# A helical minibinder against a zinc finger's helix end and loop

Where a helix gives way to a loop, a protein exposes backbone groups that a partner must meet at the right distance and angle. The site considered here, on a DksA/TraR C4-type zinc finger domain-containing protein, mixed such groups with acidic and aromatic side chains. The problem for a 79-residue minibinder was to match this irregular surface from a regular helical frame.

Target sequence: MKAHQLDVFRKALTARAQEIDQLNKDSKDAADTVALDQSKVGRLSRMDAMQAQQMAQETARRRQQQLQKIKSALYRLEDGNYGYCFTCGDAIDIGRLNFDPASTRCIGCMDN

Starting binder sequence: SAKLDEAEFMYQRRLERYGRKFRSGSLSAETVMERLEEIDEQIDGALRRFEREGVPIEELREVYRKLQALMAEVRREVQ

Predicted complex (target, then binder):
Amino acid sequence: MKAHQLDVFRKALTARAQEIDQLNKDSKDAADTVALDQSKVGRLSRMDAMQAQQMAQETARRRQQQLQKIKSALYRLEDGNYGYCFTCGDAIDIGRLNFDPASTRCIGCMDN
Amino acid sequence: SAKLDEAEFMYQRRLERYGRKFRSGSLSAETVMERLEEIDEQIDGALRRFEREGVPIEELREVYRKLQALMAEVRREVQ
């Protein structure tokens, strides 16, 4: 893979990581607000608030997992292993990397 | 370090792939040798980066030894 293509992916991954960091900061403020409101409401309203908190926590977990995948991809850019399948060692299709630059497996190995 | 272990694993997979590509007839010996030179340079660069990040030299030397041994095996196969 040429250095220019690697720079494109590095910039995309860095920008996505920054976006996730900002979304996590915003979601933390919302989650803290919901937790404080639970003490003021009745049982049925508490159940709705708990469901909203659970959804917010799941969103935060999913974002953290995505952030770790992006950081690992950035490490692979620096160690020269970016764009190679973890299972078979083949180059991952450029179209797949354009769609998801954090991909770690080629199409043939996705079931693993 | 966990990051060094991941890098070593991927380099091993990539080196093994070129052995397979040669044995299957998918790549010529000349093409495999060219790719091995590129990987060799990438390994050197990666290990220098890990050294700057504070990975102990003994750990880096062991990874280098293992990768160079595998690379030498692939080179012997295609020569």

Every structure and every effect on binding described here was computed rather than measured.

The site comprised the target's helical residues Y75, E78 and D79, followed by loop residues G80, N81 and Y84 through D90. The binder laid helix 1 along this stretch, while helix 2 approached target E78 and D79. Each mutant was made from, and compared with, the best design up to that point, called the template.

## The F86 patch and the binder's third helix

The first mutant, E6->M, was predicted to bind better than the starting design. On helix 1, the glutamate had formed a salt bridge with target R76 and rested against target F86. Methionine kept only the F86 contact, and binder M10 lost its contact with target C85. A flexible, nonpolar side chain probably suited the aromatic ring well enough to outweigh the lost ion pair. This mutant became the template.

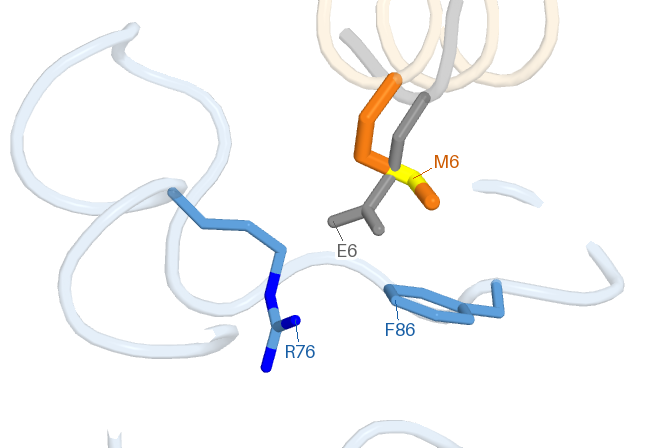
E6->M beside target R76 and F86, with the old side chain in gray, the new one in orange and target residues in blue. Each close-up shows one of several predicted models, with close polar atoms joined by dashes; the text counts only contacts that most of the models share.

There was reason to expect that K66->R made binding neither stronger nor weaker. The position lay on helix 3, where neither lysine nor arginine made lasting contact with the target. Exchanging one positive side chain for another outside the interface apparently changed little, and the template kept K66.

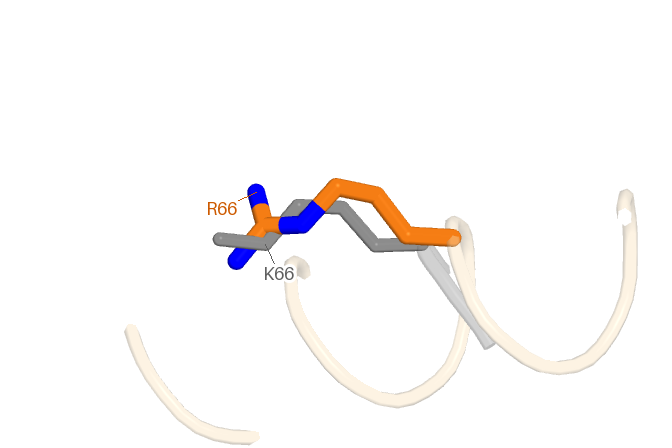
K66->R, with no target residue near enough to be drawn.

## The turn from D79 to N81

The affinity of the Y11->F mutant was estimated to be lower than the template's. This helix 1 tyrosine had hydrogen-bonded to the backbone of target D79 while lying against N81. Phenylalanine preserved the packing but lacked the hydroxyl needed for the bond. Binder A7 also lost its contacts with target D79 and N81, and binder R14 its hydrogen bond to target Y84, although binder Q42 settled against target G80. The hydroxyl thus seemed to help align its neighbours.

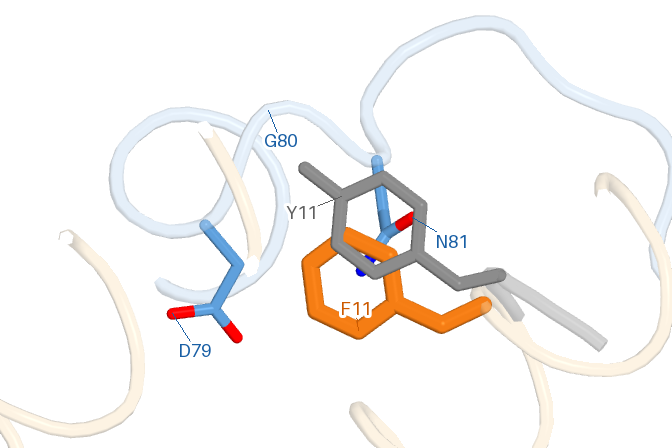
Y11->F with target D79, G80 and N81.

Once Y11->I was introduced, the predicted interaction weakened sharply. The mutant could not be placed reliably on the target, so its contacts were unknown. Isoleucine offered neither a hydroxyl for the target's D79 backbone nor a flat ring for N81, which suggested that hydrophobic character alone was insufficient here.

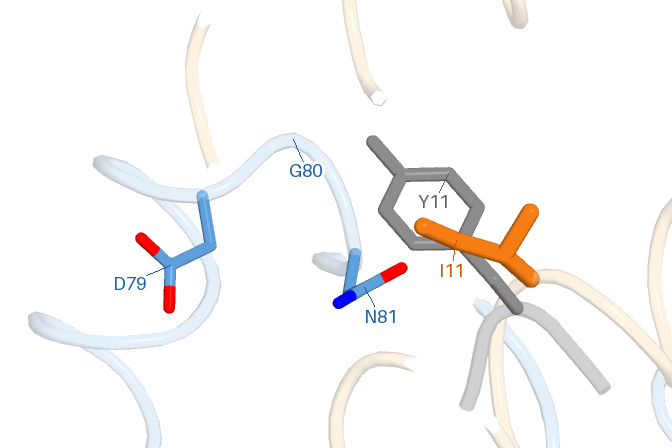
Y11->I with target D79, G80 and N81.

According to the calculation, M6->F/A46->N likely diminished binding. In the template, M6 on helix 1 touched target F86, and A46 on helix 2 sat against target D79. No dependable arrangement emerged for the mutant. A rigid ring at position 6 or a larger polar group at position 46 might have disturbed the fit, but their effects could not be separated.

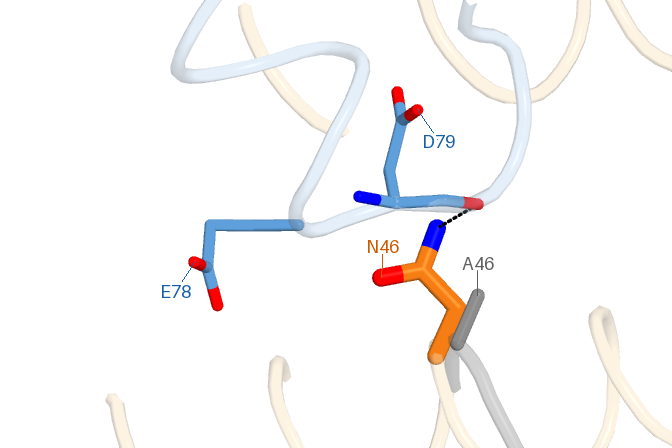
A46->N with target E78 and D79.

## The loop backbone and the adjoining acidic patch

Set against the template, R13->E was predicted to bind far worse. The helix 1 arginine had donated a hydrogen bond to the backbone of target F86 and leaned on T87. The mutant's binding geometry was uncertain. Glutamate could not donate such a bond, and its negative charge was plausibly unwelcome near backbone carbonyl oxygens on an already acidic surface.

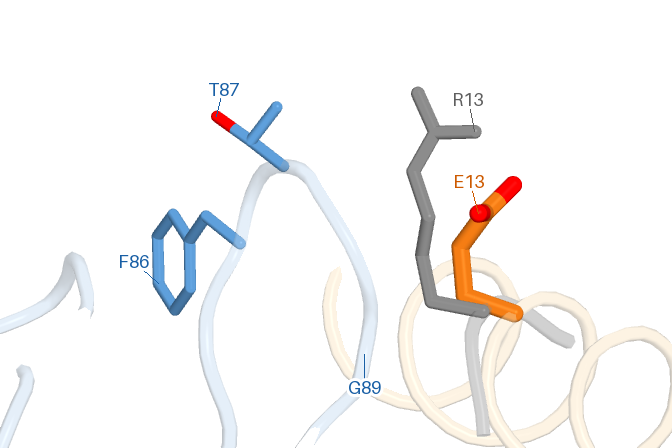
R13->E with target F86, T87 and G89.

M6->I/A46->K was expected to make binding weaker. Isoleucine at position 6 lost steady contact with target F86, while lysine at position 46 replaced alanine's packing with a salt bridge to target D79. Binder R49 traded its bond to the target's E78 backbone for a salt bridge with that residue, and binder Q42 gained contact with target G80. Hydrogen bonds from binder A7 and R14 to target N81 and Y84, respectively, disappeared. The new ion pairs apparently did not repay the losses, though neither substitution could be blamed alone.

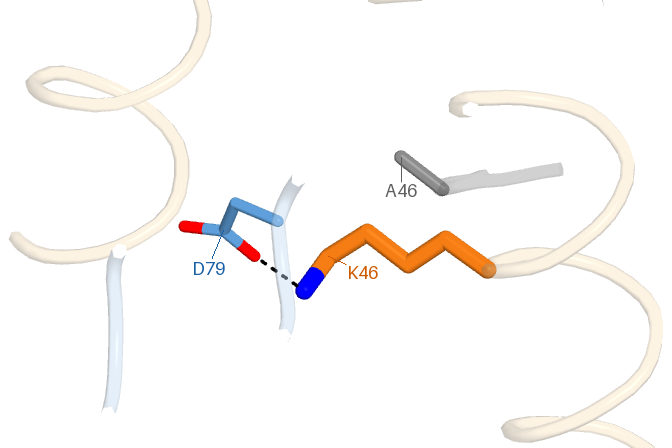
A46->K with target D79.

For R14->K, the estimated affinity fell far below the template's. From helix 1, arginine had hydrogen-bonded to the target's G80 backbone, N81 and Y84, and had also packed against Y84. The lysine mutant had no trustworthy placement. Because the charge was conserved, the loss pointed to arginine's broad, planar guanidinium group, which can span several acceptors and lie against a ring.

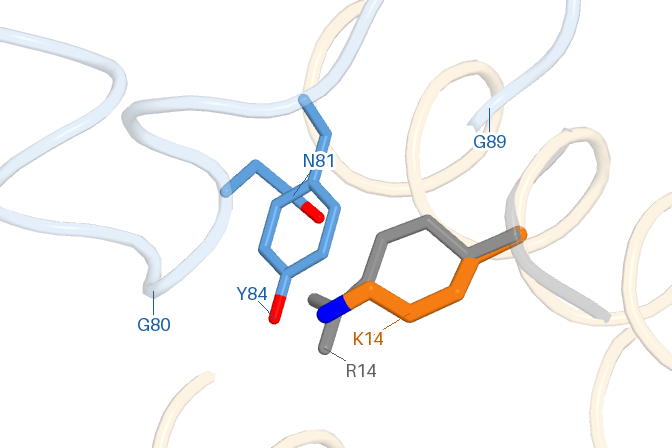
R14->K, overlaid on the template's pose, with target G80, N81, Y84 and G89.

With Y11->V in place, the modelled interaction became much weaker, and the binder's position on the target was left in doubt. Valine was presumably too short to replace tyrosine against target N81, and its side chain could not bond to the D79 backbone. Together with the phenylalanine and isoleucine mutants, this suggested that both ring and hydroxyl contributed.

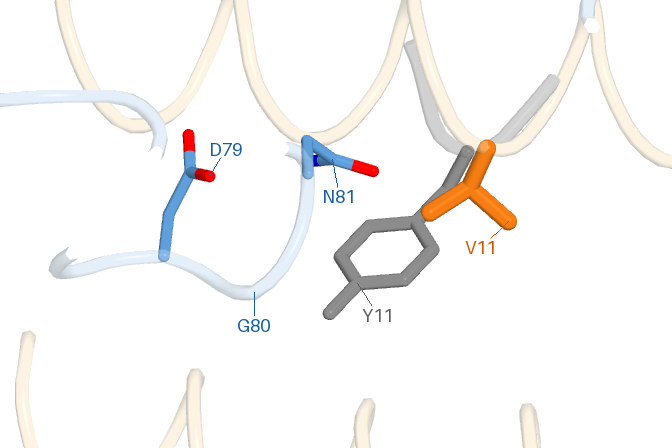
Y11->V, overlaid on the template's pose, with target D79, G80 and N81.

The prediction indicated that Q42->E likely reduced binding. On helix 2, glutamine and glutamate alike only grazed target G80. Elsewhere, binder F9 gained contact with target F86, but binder A7 and A46 came away from target D79, and the A7 backbone lost its hydrogen bond to target N81. The local contact did not explain the result; repulsion from the target's nearby E78 and D79 was one possibility. The template still carried only E6->M.

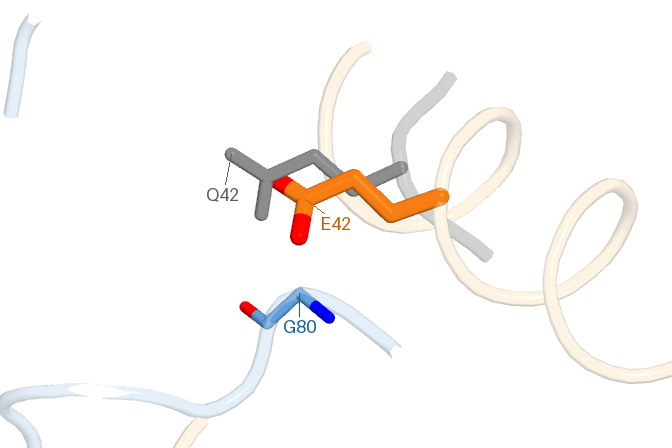
Q42->E with target G80.

## Along helix 1, from target Y75 to D90

Compared with the template, K3->R/E53->V was predicted to bind far better. Near the start of helix 1, lysine had packed against target Y75; arginine kept that contact and added a salt bridge to target D79. Position 53, on helix 2, had no persistent target contact before or after. The salt bridge was the visible gain, but removing a negative charge may also have helped, and neither substitution was tested alone. Both were carried into the new template.

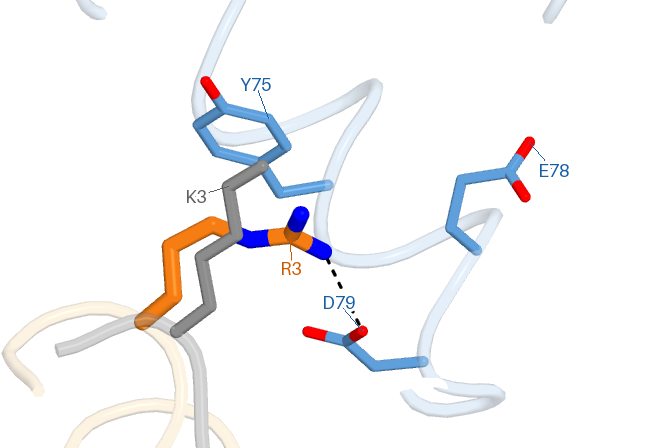
K3->R with target Y75, E78 and D79.

There were grounds to expect that R13->L left binding about as strong as before. In this template, arginine hydrogen-bonded to the backbone of target F86 and T87, whereas leucine packed against the same residues. Nonpolar contact seemed able to stand in for the polar bonds, implying that the earlier glutamate had suffered from more than the loss of a donor. R13 was retained.

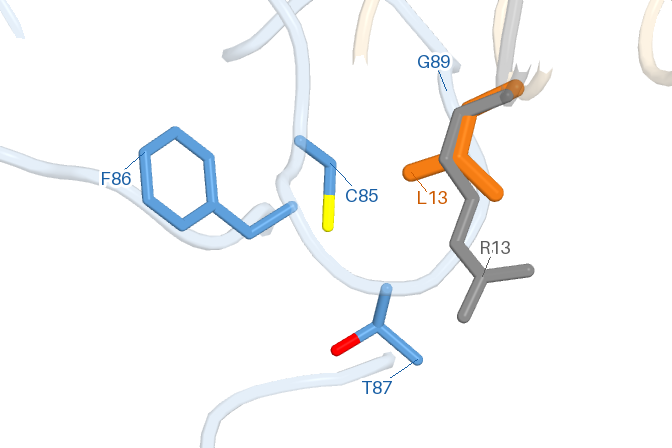
R13->L with target C85, F86, T87 and G89.

The computed affinity of A7->H was far lower than the template's. This helix 1 alanine had nestled against target D79, with its own backbone hydrogen-bonded to target N81. No reliable complex was obtained with histidine. So close an approach probably left room for a methyl group but not for an imidazole ring.

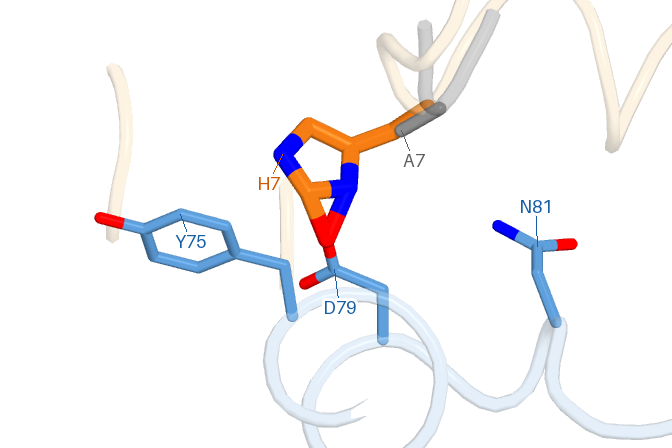
A7->H with target Y75, D79 and N81.

Once R17->H was introduced, the predicted interaction strengthened. Farther along helix 1, arginine had lain against target G89 and D90 and formed a salt bridge with D90. Histidine maintained the packing and made a hydrogen bond to D90 instead. The contacts alone did not account for the gain, although a shorter, less flexible side chain may have been easier to hold in place. This mutant became the template.

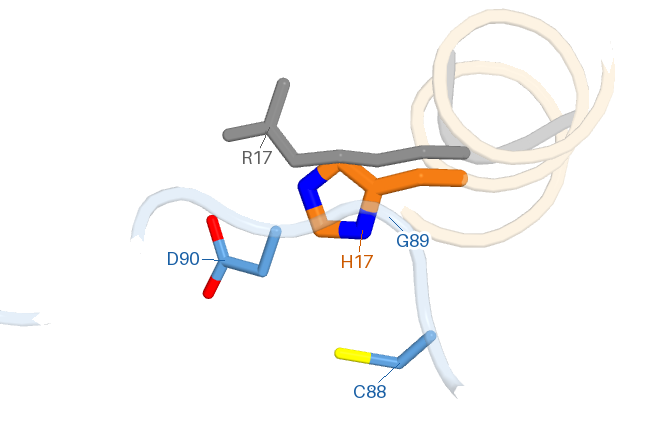
R17->H with target C88, G89 and D90.

## Helix 2 and the flank of target D79

Judging from the computation, F50->K likely diminished binding. The helix 2 phenylalanine had rested on target D79, but lysine found no stable partner despite its complementary charge. Binder A46 also lost contact with D79, and binder R49 lost its bond to the target's E78 backbone, while binder Q42 met target G80. The ring may have helped to seat this part of helix 2.

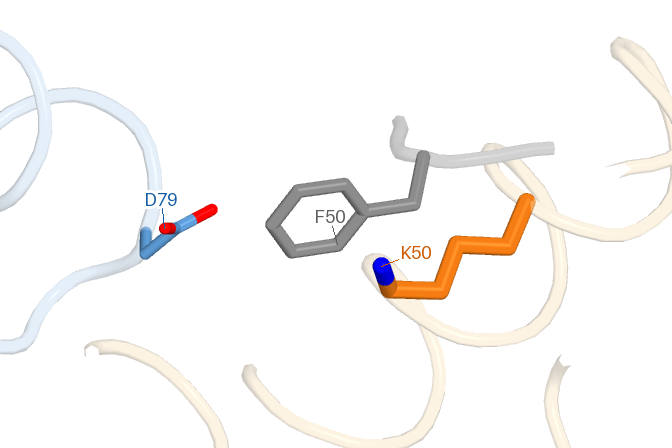
F50->K with target D79.

Relative to the template, R35->H was predicted to be roughly equivalent. Neither side chain engaged the target consistently from this helix 2 position, which probably explained the indifference. The substitution was not kept.

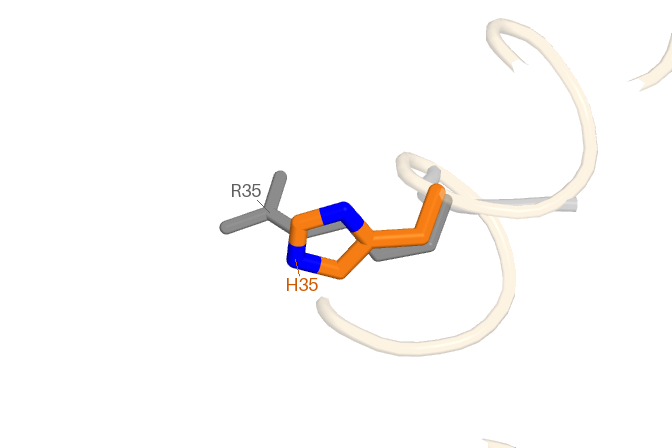
R35->H, with no target residue near enough to be drawn.

F50->Y was expected to make binding neither appreciably stronger nor weaker. Tyrosine preserved the ring's contact with target D79 and added a hydrogen bond to it. Meanwhile binder A46 lost contact with D79 and binder Q42 gained contact with target G80. The new bond may have merely offset that rearrangement and the cost of displacing water. The template kept F50.

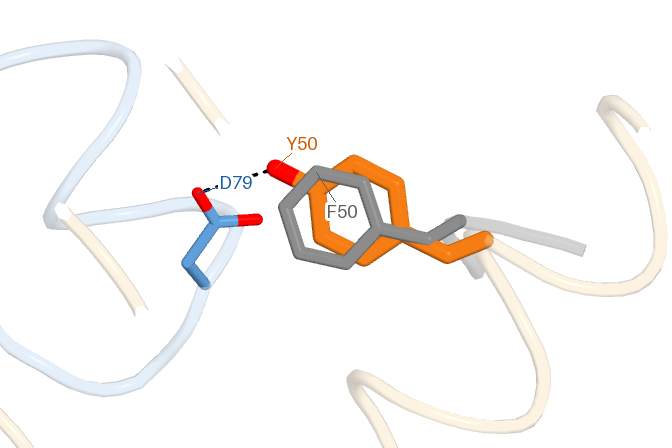
F50->Y with target D79.

## The interface as a whole

The best design of the series carried K3->R/E6->M/R17->H/E53->V. It was predicted to bind far better than the starting design, and its interface was modelled with confidence.

Final binder sequence: SARLDMAEFMYQRRLEHYGRKFRSGSLSAETVMERLEEIDEQIDGALRRFERVGVPIEELREVYRKLQALMAEVRREVQ

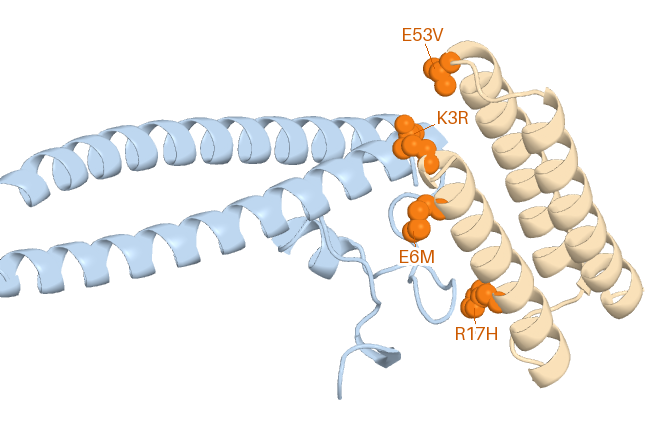
The final complex, with the target in pale blue, the binder in pale orange and side chains that differ from the start as orange spheres.

The predictions favored an interface centred on binder positions 7, 11 and 14, which gripped the target from D79 to N81 and at Y84. Position 7 called for a small residue such as alanine, position 11 for tyrosine's ring and hydroxyl, and position 14 for arginine rather than simply a positive charge. Binder M10 packed against target N81, Y84 and F86, and binder R20 and R49 bonded to the target backbone at C88 and E78, respectively, although these positions were never varied.

Around that centre, the predictions favored methionine at position 6 against target F86, histidine at 17 beside target D90, and an aromatic ring at 50 against target D79. Arginine at 3, which reached both E78 and D79 of the target in the final complex, was favored in combination with valine at 53. Position 13 accepted arginine or leucine, and the substitutions tried outside the interface at 35 and 66 made little difference.

The predictions argued against bulk at position 7, branched aliphatic residues at 11 and negative charge at 13 or 42. Larger polar residues at 46 were also disfavored, though only tested alongside substitutions at 6. Despite the site's acidity, every mutant that introduced a lysine had weaker predicted binding, so positive charge appeared useful only where close packing and hydrogen bonds were preserved.